The target is an ArsR family transcriptional regulator from unclassified Candidatus Nanohaloarchaea.

Target sequence: MVSSIDEMVEQKIEEKLGLYETSGRRTANKIRDLIQEELQKRPKTLHELSNAVNATKATVQNHCQHLEKMAVAESFEKEEQTYWRLNR

Starting nanobody, numbered sequentially along the chain: EVQLVESGGGLVQPGGSLRLSCAASGRTDSIRVVGWFRQAPGKGRELVASILISDGDTYYPDSVEGRFTISRDNAKRMVYLQMNSLRAEDTAVYYCAAVLRDSPTNRYDYWGQGTQVTVSS

Modelled complex:
């Protein structure tokens, strides 16, 4: 009896974590692609990117930093603001 | 100085697989990132995979994720691109390119000559 209830709870937790991870991965890929699409148009600030892709500045910054680590994007300073652009 | 040479391109049917190789020579211990790019006729060059040489971290765009896998063999100074479930739109010249640790621009400054991949019935 107790093991059956514990199995149900554990199964629900595993299903929620699996759905969350799957949803999170698909959302992260979508946000990353949208960031690249926006940067193909012109360099943008985190604020502009955050608005364009509908994600927090922190989320956008994490994606941009990963793109920079992989040499896909870079940041630069212009008029005392930080911009992001695709590496060419 | 680094030199890169691609190989493994060819003609394959849709749904098929190919493995591309990128042989590096010269100052290979200075390579930080290797990327695979492709360019179809009349289109711009597109990154399809990259790998950080030190820890093996990778990046793929959505168009190839789940189908393409980049890998490295540091001892052999090789980087590979395994391409599965190939489609006609994957037809392109594929290039490997490298970013060095001391790069002042953090850009892919070293490129191979390219290898043709054609996906056709």
């Amino acid at each position: 009896m107790v093991s059956s209830i514990d199995e149900m709870v554990e199964q629900k937790i595993e299903e929620k974590l699996g759905l969350y991870e799957t949803s999170g991965r698909r959302t992260a890929n979508k946000i990353r692609d949208l960031i690249q699409e926006e940067l193909q148009k012109r360099p943008k600030t985190l604020h502009e990117l955050s608005n364009a892709v509908n994600a927090t500045k922190a989320t956008v910054q994490n994606h941009c930093q990963h793109l920079e680590k992989m040499a896909v994007a870079e940041s630069f300073e212009k008029e005392e603001q930080t911009y992001w652009r695709l590496n060419r | 100085e680094v030199q890169l040479v691609e190989s493994g391109g060819g003609l394959v049917q849709p749904g098929g697989s190919l493995r591309l190789s990128c042989a590096a020579s010269g100052r290979t211990d200075s390579i930080r990132v290797v990327g695979w790019f492709r360019q179809a006729p009349g289109k711009g060059r597109e990154l399809v995979a990259s790998i950080l040489i030190s820890d093996g971290d990778t990046y793929y765009p959505d168009s190839v994720e789940g189908r393409f896998t980049i890998s490295r063999d540091n001892a052999k100074r090789m980087v590979y691109l395994q391409m599965n479930s190939l489609r006609a739109e994957d037809t392109a010249v594929y290039y490997c390119a490298a970013v060095l640790r001391d790069s002042p621009t953090n850009r892919y400054d070293y490129w191979g000559q390219g290898t043709q991949v054609t996906v056709s019935s």

All structures and outcomes here are computed predictions that no experiment has tested.

## Variant 1: position 107

Our calculations indicate that replacing arginine 107 with lysine is neutral toward complex formation. In the binder's CDR3 loop, Arg107 forms a salt bridge with target Glu74, rests on Asn87 and hydrogen-bonds to the Arg88 backbone, but lies near the like-charged Arg85. Lysine keeps only the salt bridge, suggesting that the rest adds little on balance. The starting design remains the reference.

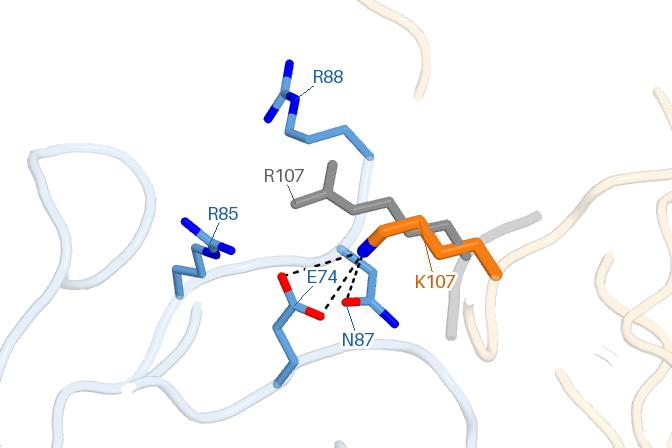
Arginine 107 to lysine beside target Glu74, Arg85, Asn87 and Arg88, with the old side chain gray, the new one orange and target residues blue. In every panel, a dashed line is a polar contact in that particular model; the discussion ignores those that don't recur across predictions.

## Variant 2: positions 32, 50 and 99

Here is what arginine 32 to serine, serine 50 to arginine and valine 99 to threonine do together: they sharply lower predicted affinity. In the reference, the binder's Arg32 hydrogen-bonds to the backbone of target Lys69, while Ser50 and Val99 graze target Met70 and Ala71, respectively. The variant has no reliable placement on the target. Crowding by Arg50 is plausible but unproven, and the set is dropped.

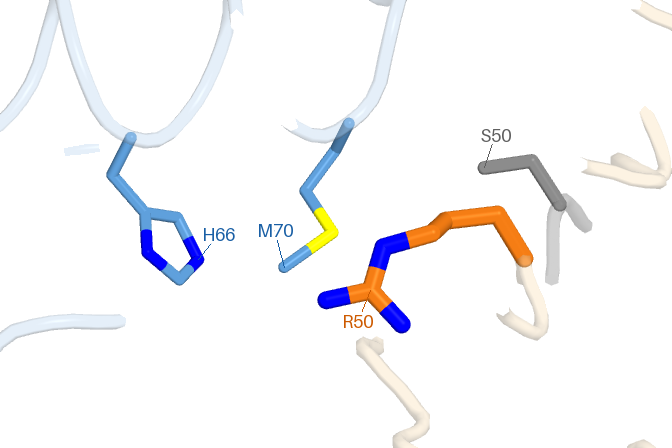
Serine 50 to arginine near target His66 and Met70.

## Variant 3: position 32

The arginine 32 to lysine variant shows essentially unchanged predicted binding. This CDR1 residue loses its hold on the target's Lys69 backbone, while the binder's Val33 and Val99 settle against target Met70 and Ala71. Either the hydrogen bond matters little or the new packing compensates. The reference stands.

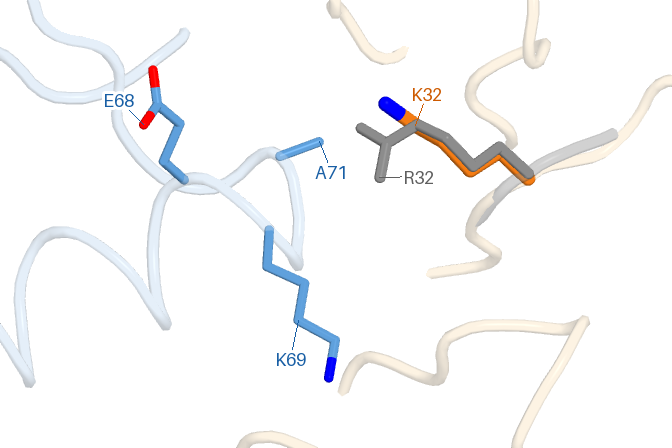
Arginine 32 to lysine near target Glu68, Lys69 and Ala71.

## Variant 4: positions 52, 57 and 108

The modelled consequence of leucine 52 to phenylalanine, aspartate 57 to glutamate and tyrosine 108 to arginine is greatly weakened binding, with no dependable pose. In the reference's CDR2, Leu52 lies against target Lys69 and Met70, and Asp57 bonds to target His66 and Lys69. In CDR3, Tyr108 covers target Ala71 and hydrogen-bonds to the Met70 backbone. Larger CDR2 side chains may fit badly, or arginine may be a poor substitute for a ring. None is kept.

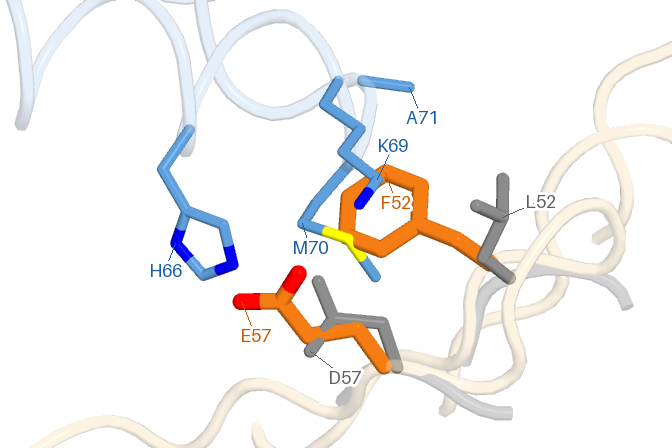
Aspartate 57 to glutamate and leucine 52 to phenylalanine, overlaid on the reference pose near target His66, Lys69, Met70 and Ala71.

## Variant 5: positions 58, 106 and 108

The mutant combining threonine 58 to isoleucine, asparagine 106 to glutamine and tyrosine 108 to phenylalanine should bind about as well as the reference, which stays. Position 58 remains marginal. Gln106 gives up asparagine's hydrogen bonds to target Glu68 and Asn87. Phe108 still covers target Ala71 but lacks the hydroxyl to bond with the Met70 backbone. The binder's Ser50 now bonds there, perhaps offsetting the loss.

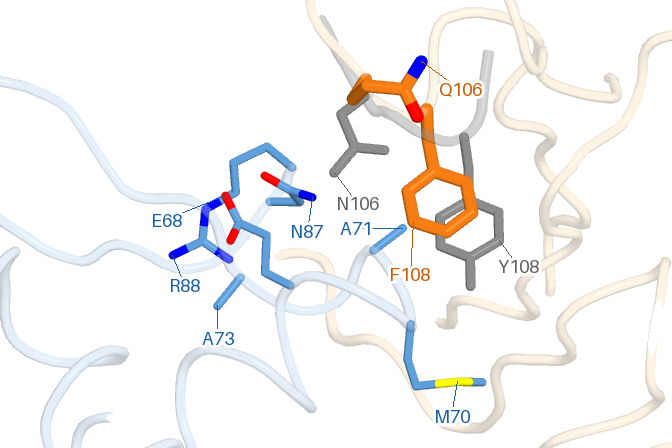
Asparagine 106 to glutamine and tyrosine 108 to phenylalanine near target Glu68, Met70, Ala71, Ala73, Asn87 and Arg88.

## Variant 6: position 106

For asparagine 106 to isoleucine, predicted affinity shows no real departure from the reference. Isoleucine trades the hydrogen bond to target Glu68 for packing, and keeps the bond to target Asn87, which uses the binder's backbone. Ser50 again takes over from Tyr108 at target Met70. Position 106 apparently need not be polar, but the replacement is not adopted.

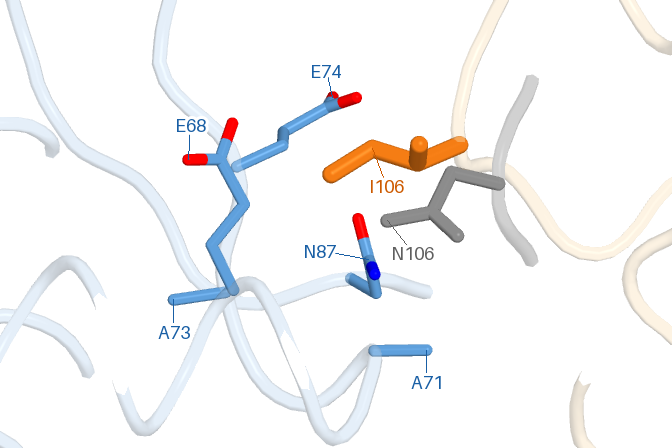
Asparagine 106 to isoleucine near target Glu68, Ala71, Ala73, Glu74 and Asn87.

## Variant 7: position 59

Calculations indicate that tyrosine 59 to arginine neither helps nor hinders complex formation. The CDR2 tyrosine nestles against target Arg32, Leu67, Met70 and Val72 and hydrogen-bonds to Gln36. Arginine retains the Gln36 bond, lies along target His66 and Leu67, and forms a salt bridge with Asp33, which the binder's Asp62 stops pressing against. Charge pairing seems to make up for lost ring contacts. The reference keeps tyrosine.

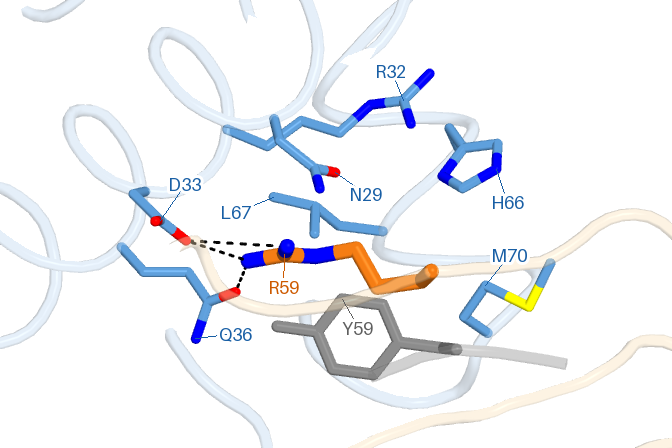
Tyrosine 59 to arginine among target Asn29, Arg32, Asp33, Gln36, His66, Leu67 and Met70.

## Variant 8: position 108

Here is what tyrosine 108 to phenylalanine does alone: it leaves predicted affinity about the same. The ring stays on target Ala71, and the binder's Ser50 picks up the hydrogen bond to the Met70 backbone. The hydroxyl therefore looks dispensable. The reference is unchanged.

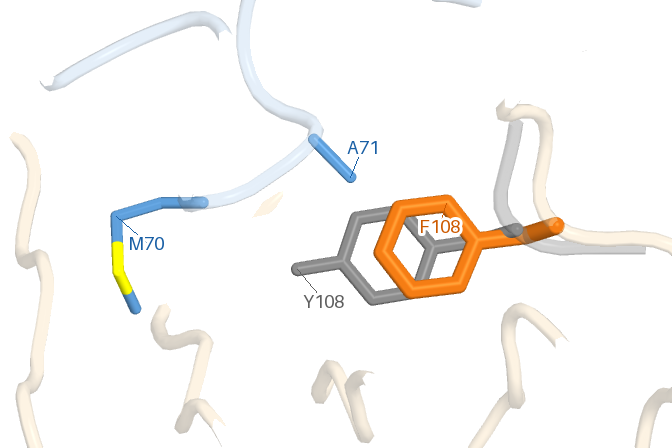
Tyrosine 108 to phenylalanine beside target Met70 and Ala71.

## Variant 9: position 52

The leucine 52 to aspartate variant shows better predicted binding and becomes the reference. Aspartate gives up leucine's packing on target Met70 but stays against Lys69, and the backbone of the binder's Thr58 gains a hydrogen bond to target His66. No salt bridge from Asp52 appears in this model. Still, a negative charge plausibly suits the positive lysine, which already pairs with the binder's Asp55 and Asp57.

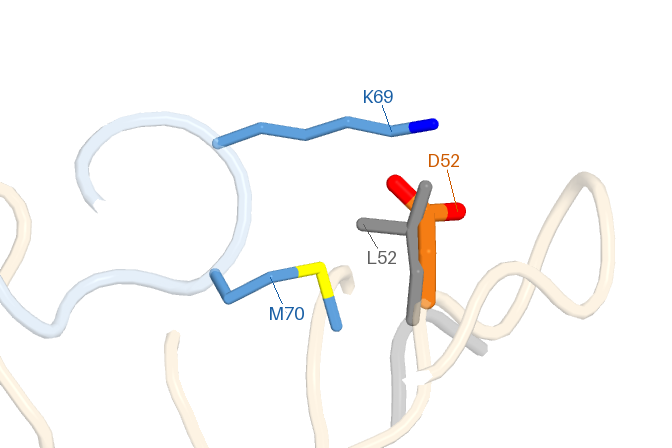
Leucine 52 to aspartate beside target Lys69 and Met70.

## Variant 10: positions 33, 50 and 108

The predicted consequence of valine 33 to leucine, serine 50 to isoleucine and tyrosine 108 to arginine is much weaker binding. The reference's Val33 and Ser50 only brush the target around Met70, and Tyr108 covers neighboring Ala71. The variant finds no convincing pose and is discarded. Light contact need not mean room for a larger side chain, although losing the ring could equally be responsible.

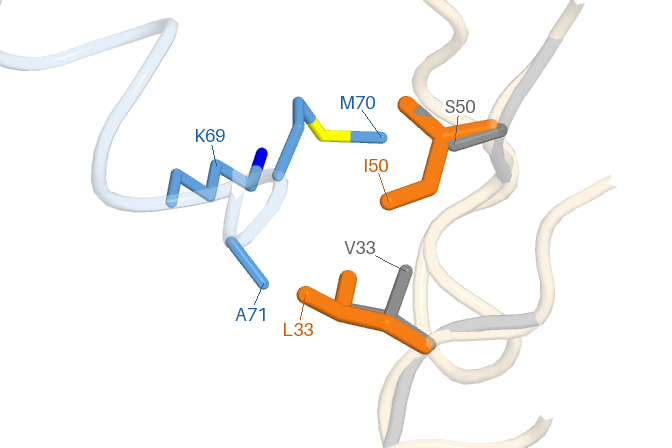
Valine 33 to leucine and serine 50 to isoleucine, superimposed on the reference pose near target Lys69, Met70 and Ala71.

## Variant 11: positions 59, 107 and 108

The mutant with tyrosine 59 to glutamate, arginine 107 to lysine and tyrosine 108 to isoleucine should bind far less avidly than the reference. Its placement is too uncertain to read contacts, and it is set aside. Lys107 was tolerated alone, so suspicion falls on the lost rings. Glu59 would bring negative charge near target Leu67, Met70 and the acidic Asp33, while Ile108 may cover target Ala71 poorly.

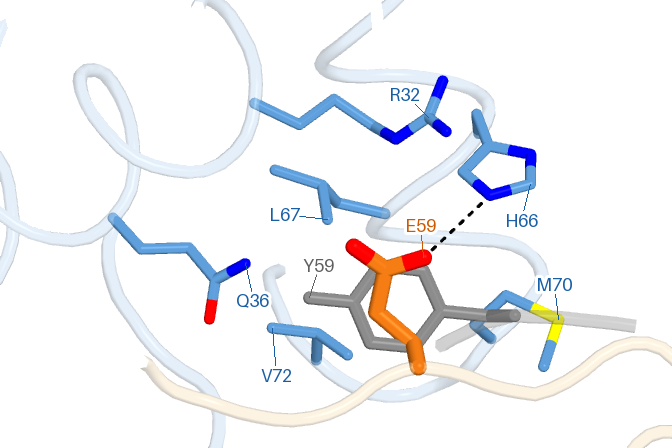
Tyrosine 59 to glutamate near target Arg32, Gln36, His66, Leu67, Met70 and Val72.

## Variant 12: positions 33, 55 and 59

For valine 33 to tyrosine, aspartate 55 to tyrosine and tyrosine 59 to leucine, predicted affinity declines steeply, and no trustworthy pose emerges. The set adds bulk near target Lys69 and Met70, removes Asp55's salt bridge to Lys69, and leaves position 59 unable to hydrogen-bond with target Gln36. Any of these could matter. The reference holds.

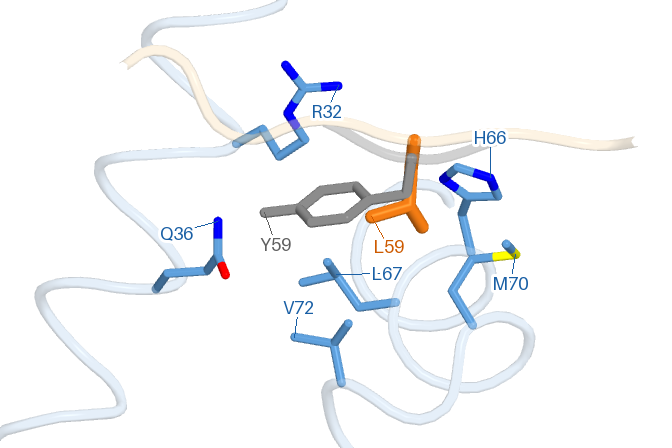
Tyrosine 59 to leucine, laid onto the reference pose near target Arg32, Gln36, His66, Leu67, Met70 and Val72.

## Variant 13: positions 104, 105 and 108

Our calculations indicate that proline 104 to glycine, threonine 105 to serine and tyrosine 108 to tryptophan together favor complex formation, making this the new reference. Trp108 lies on target Ala71 and hydrogen-bonds to its backbone instead of Met70's. The binder's Ser50 bonds to that Met70 backbone, Val33 packs against Ala71, and Asp52 now forms a salt bridge with target Lys69. Asp52 and Asp57 lose packing on that lysine, and Thr58 loses its bond to target His66.

Tryptophan offers both a broad ring and a hydrogen-bond donor, but cannot take sole credit. Gly104 and Ser105 make no lasting target contact, yet may let CDR3 settle differently.

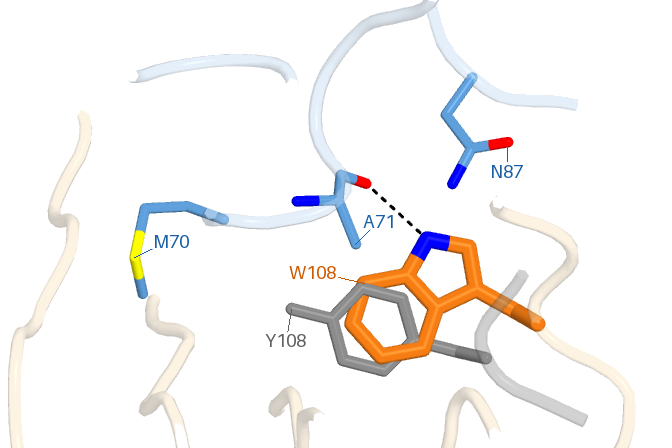
Tyrosine 108 to tryptophan near target Met70, Ala71 and Asn87.

## Variant 14: positions 50, 55 and 107

Here is what serine 50 to arginine, aspartate 55 to glutamine and arginine 107 to asparagine do: they drastically lower predicted affinity, leaving no credible pose. Arg107 now only skims target Asn87, so the likelier causes are losing Ser50's bond to target Met70 and Asp55's salt bridge to target Lys69. Arg50 also brings bulk and positive charge toward that lysine. The reference stays.

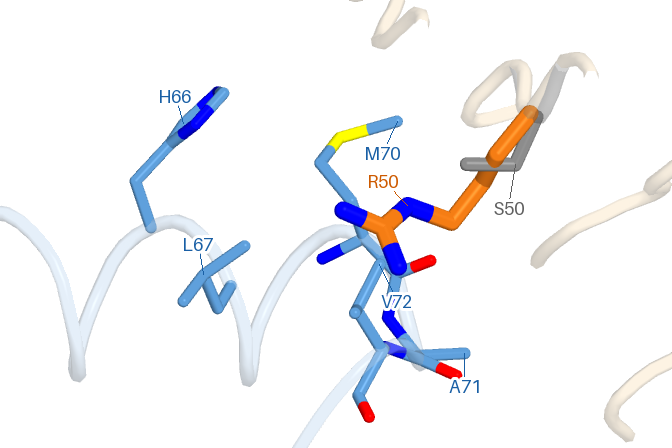
Serine 50 to arginine, overlaid on the reference pose near target His66, Leu67, Met70, Ala71 and Val72.

## Variant 15: positions 32, 58 and 107

The variant with arginine 32 to glycine, threonine 58 to isoleucine and arginine 107 to glutamine shows poorer predicted binding and is not kept. Gly32 loses the bond to the target's Lys69 backbone, Ile58 remains peripheral, and Gln107 gains a hydrogen bond to target Glu74. Lys32 lost the same bond without penalty, so the contacts do not readily explain the decline. Glycine may loosen CDR1.

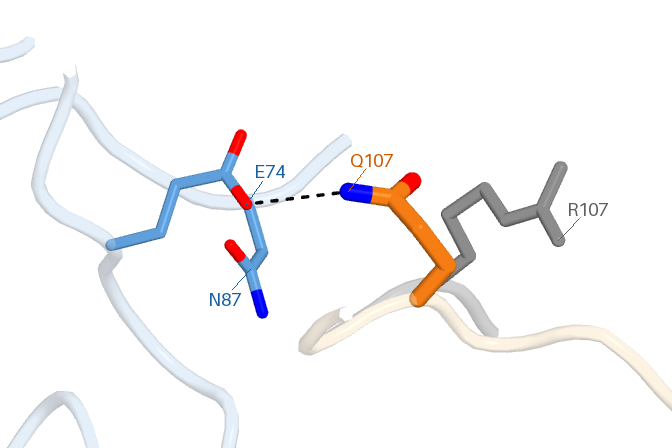
Arginine 107 to glutamine near target Glu74 and Asn87.

## Variant 16: position 106

The computed consequence of asparagine 106 to aspartate is weakened binding, so asparagine stays. In the reference it hydrogen-bonds to the backbones of target Glu68 and Ala73. Aspartate keeps the contacts with target Ala71 and Asn87, but cannot donate those hydrogen bonds and puts negative charge near Glu68. Since uncharged isoleucine was tolerated earlier, repulsion is the likelier explanation.

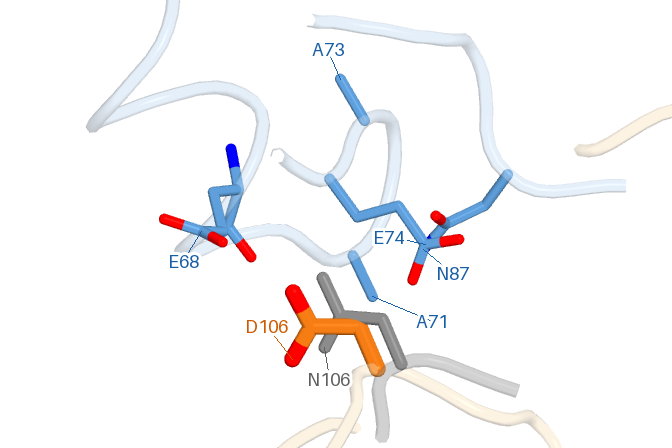
Asparagine 106 to aspartate near target Glu68, Ala71, Ala73, Glu74 and Asn87.

## What the target asks of a binder

Variant 13 is the best design overall, carrying leucine 52 to aspartate, proline 104 to glycine, threonine 105 to serine and tyrosine 108 to tryptophan. It is predicted to bind far better than the starting design, with moderate confidence in the modelled interface.

Final sequence: EVQLVESGGGLVQPGGSLRLSCAASGRTDSIRVVGWFRQAPGKGRELVASIDISDGDTYYPDSVEGRFTISRDNAKRMVYLQMNSLRAEDTAVYYCAAVLRDSGSNRWDYWGQGTQVTVSS

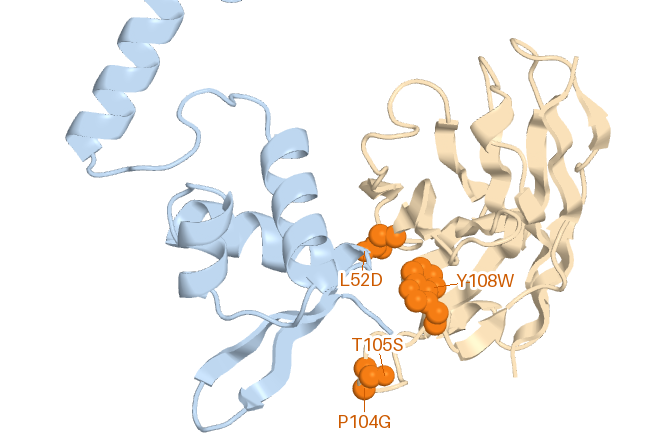
The final complex, with the target pale blue, the binder pale orange and side chains that differ from the start as orange spheres.

The predictions favor a binder centered on the target's Lys69, Met70 and Ala71. They favor aspartates at binder positions 52, 55 and 57 around the lysine, a small hydrogen-bond donor at 50 for the Met70 backbone, and an aromatic ring at 108 over Ala71. The best model has tryptophan there, alongside Gly104 and Ser105. Position 59 suits a long side chain that can both pack and bond to target Gln36, as tyrosine and arginine do. Position 106 suits an uncharged residue. Framework Glu65, never varied, bonds to target Asn29 and Arg32.

The clearest thing to avoid is negative charge at binder position 106, beside target Glu68. The predictions also discourage added bulk at 33 or 50, loss of the acid at 55, glutamate or leucine at 59, and nonaromatic residues at 108, although these warnings come only from combined replacements.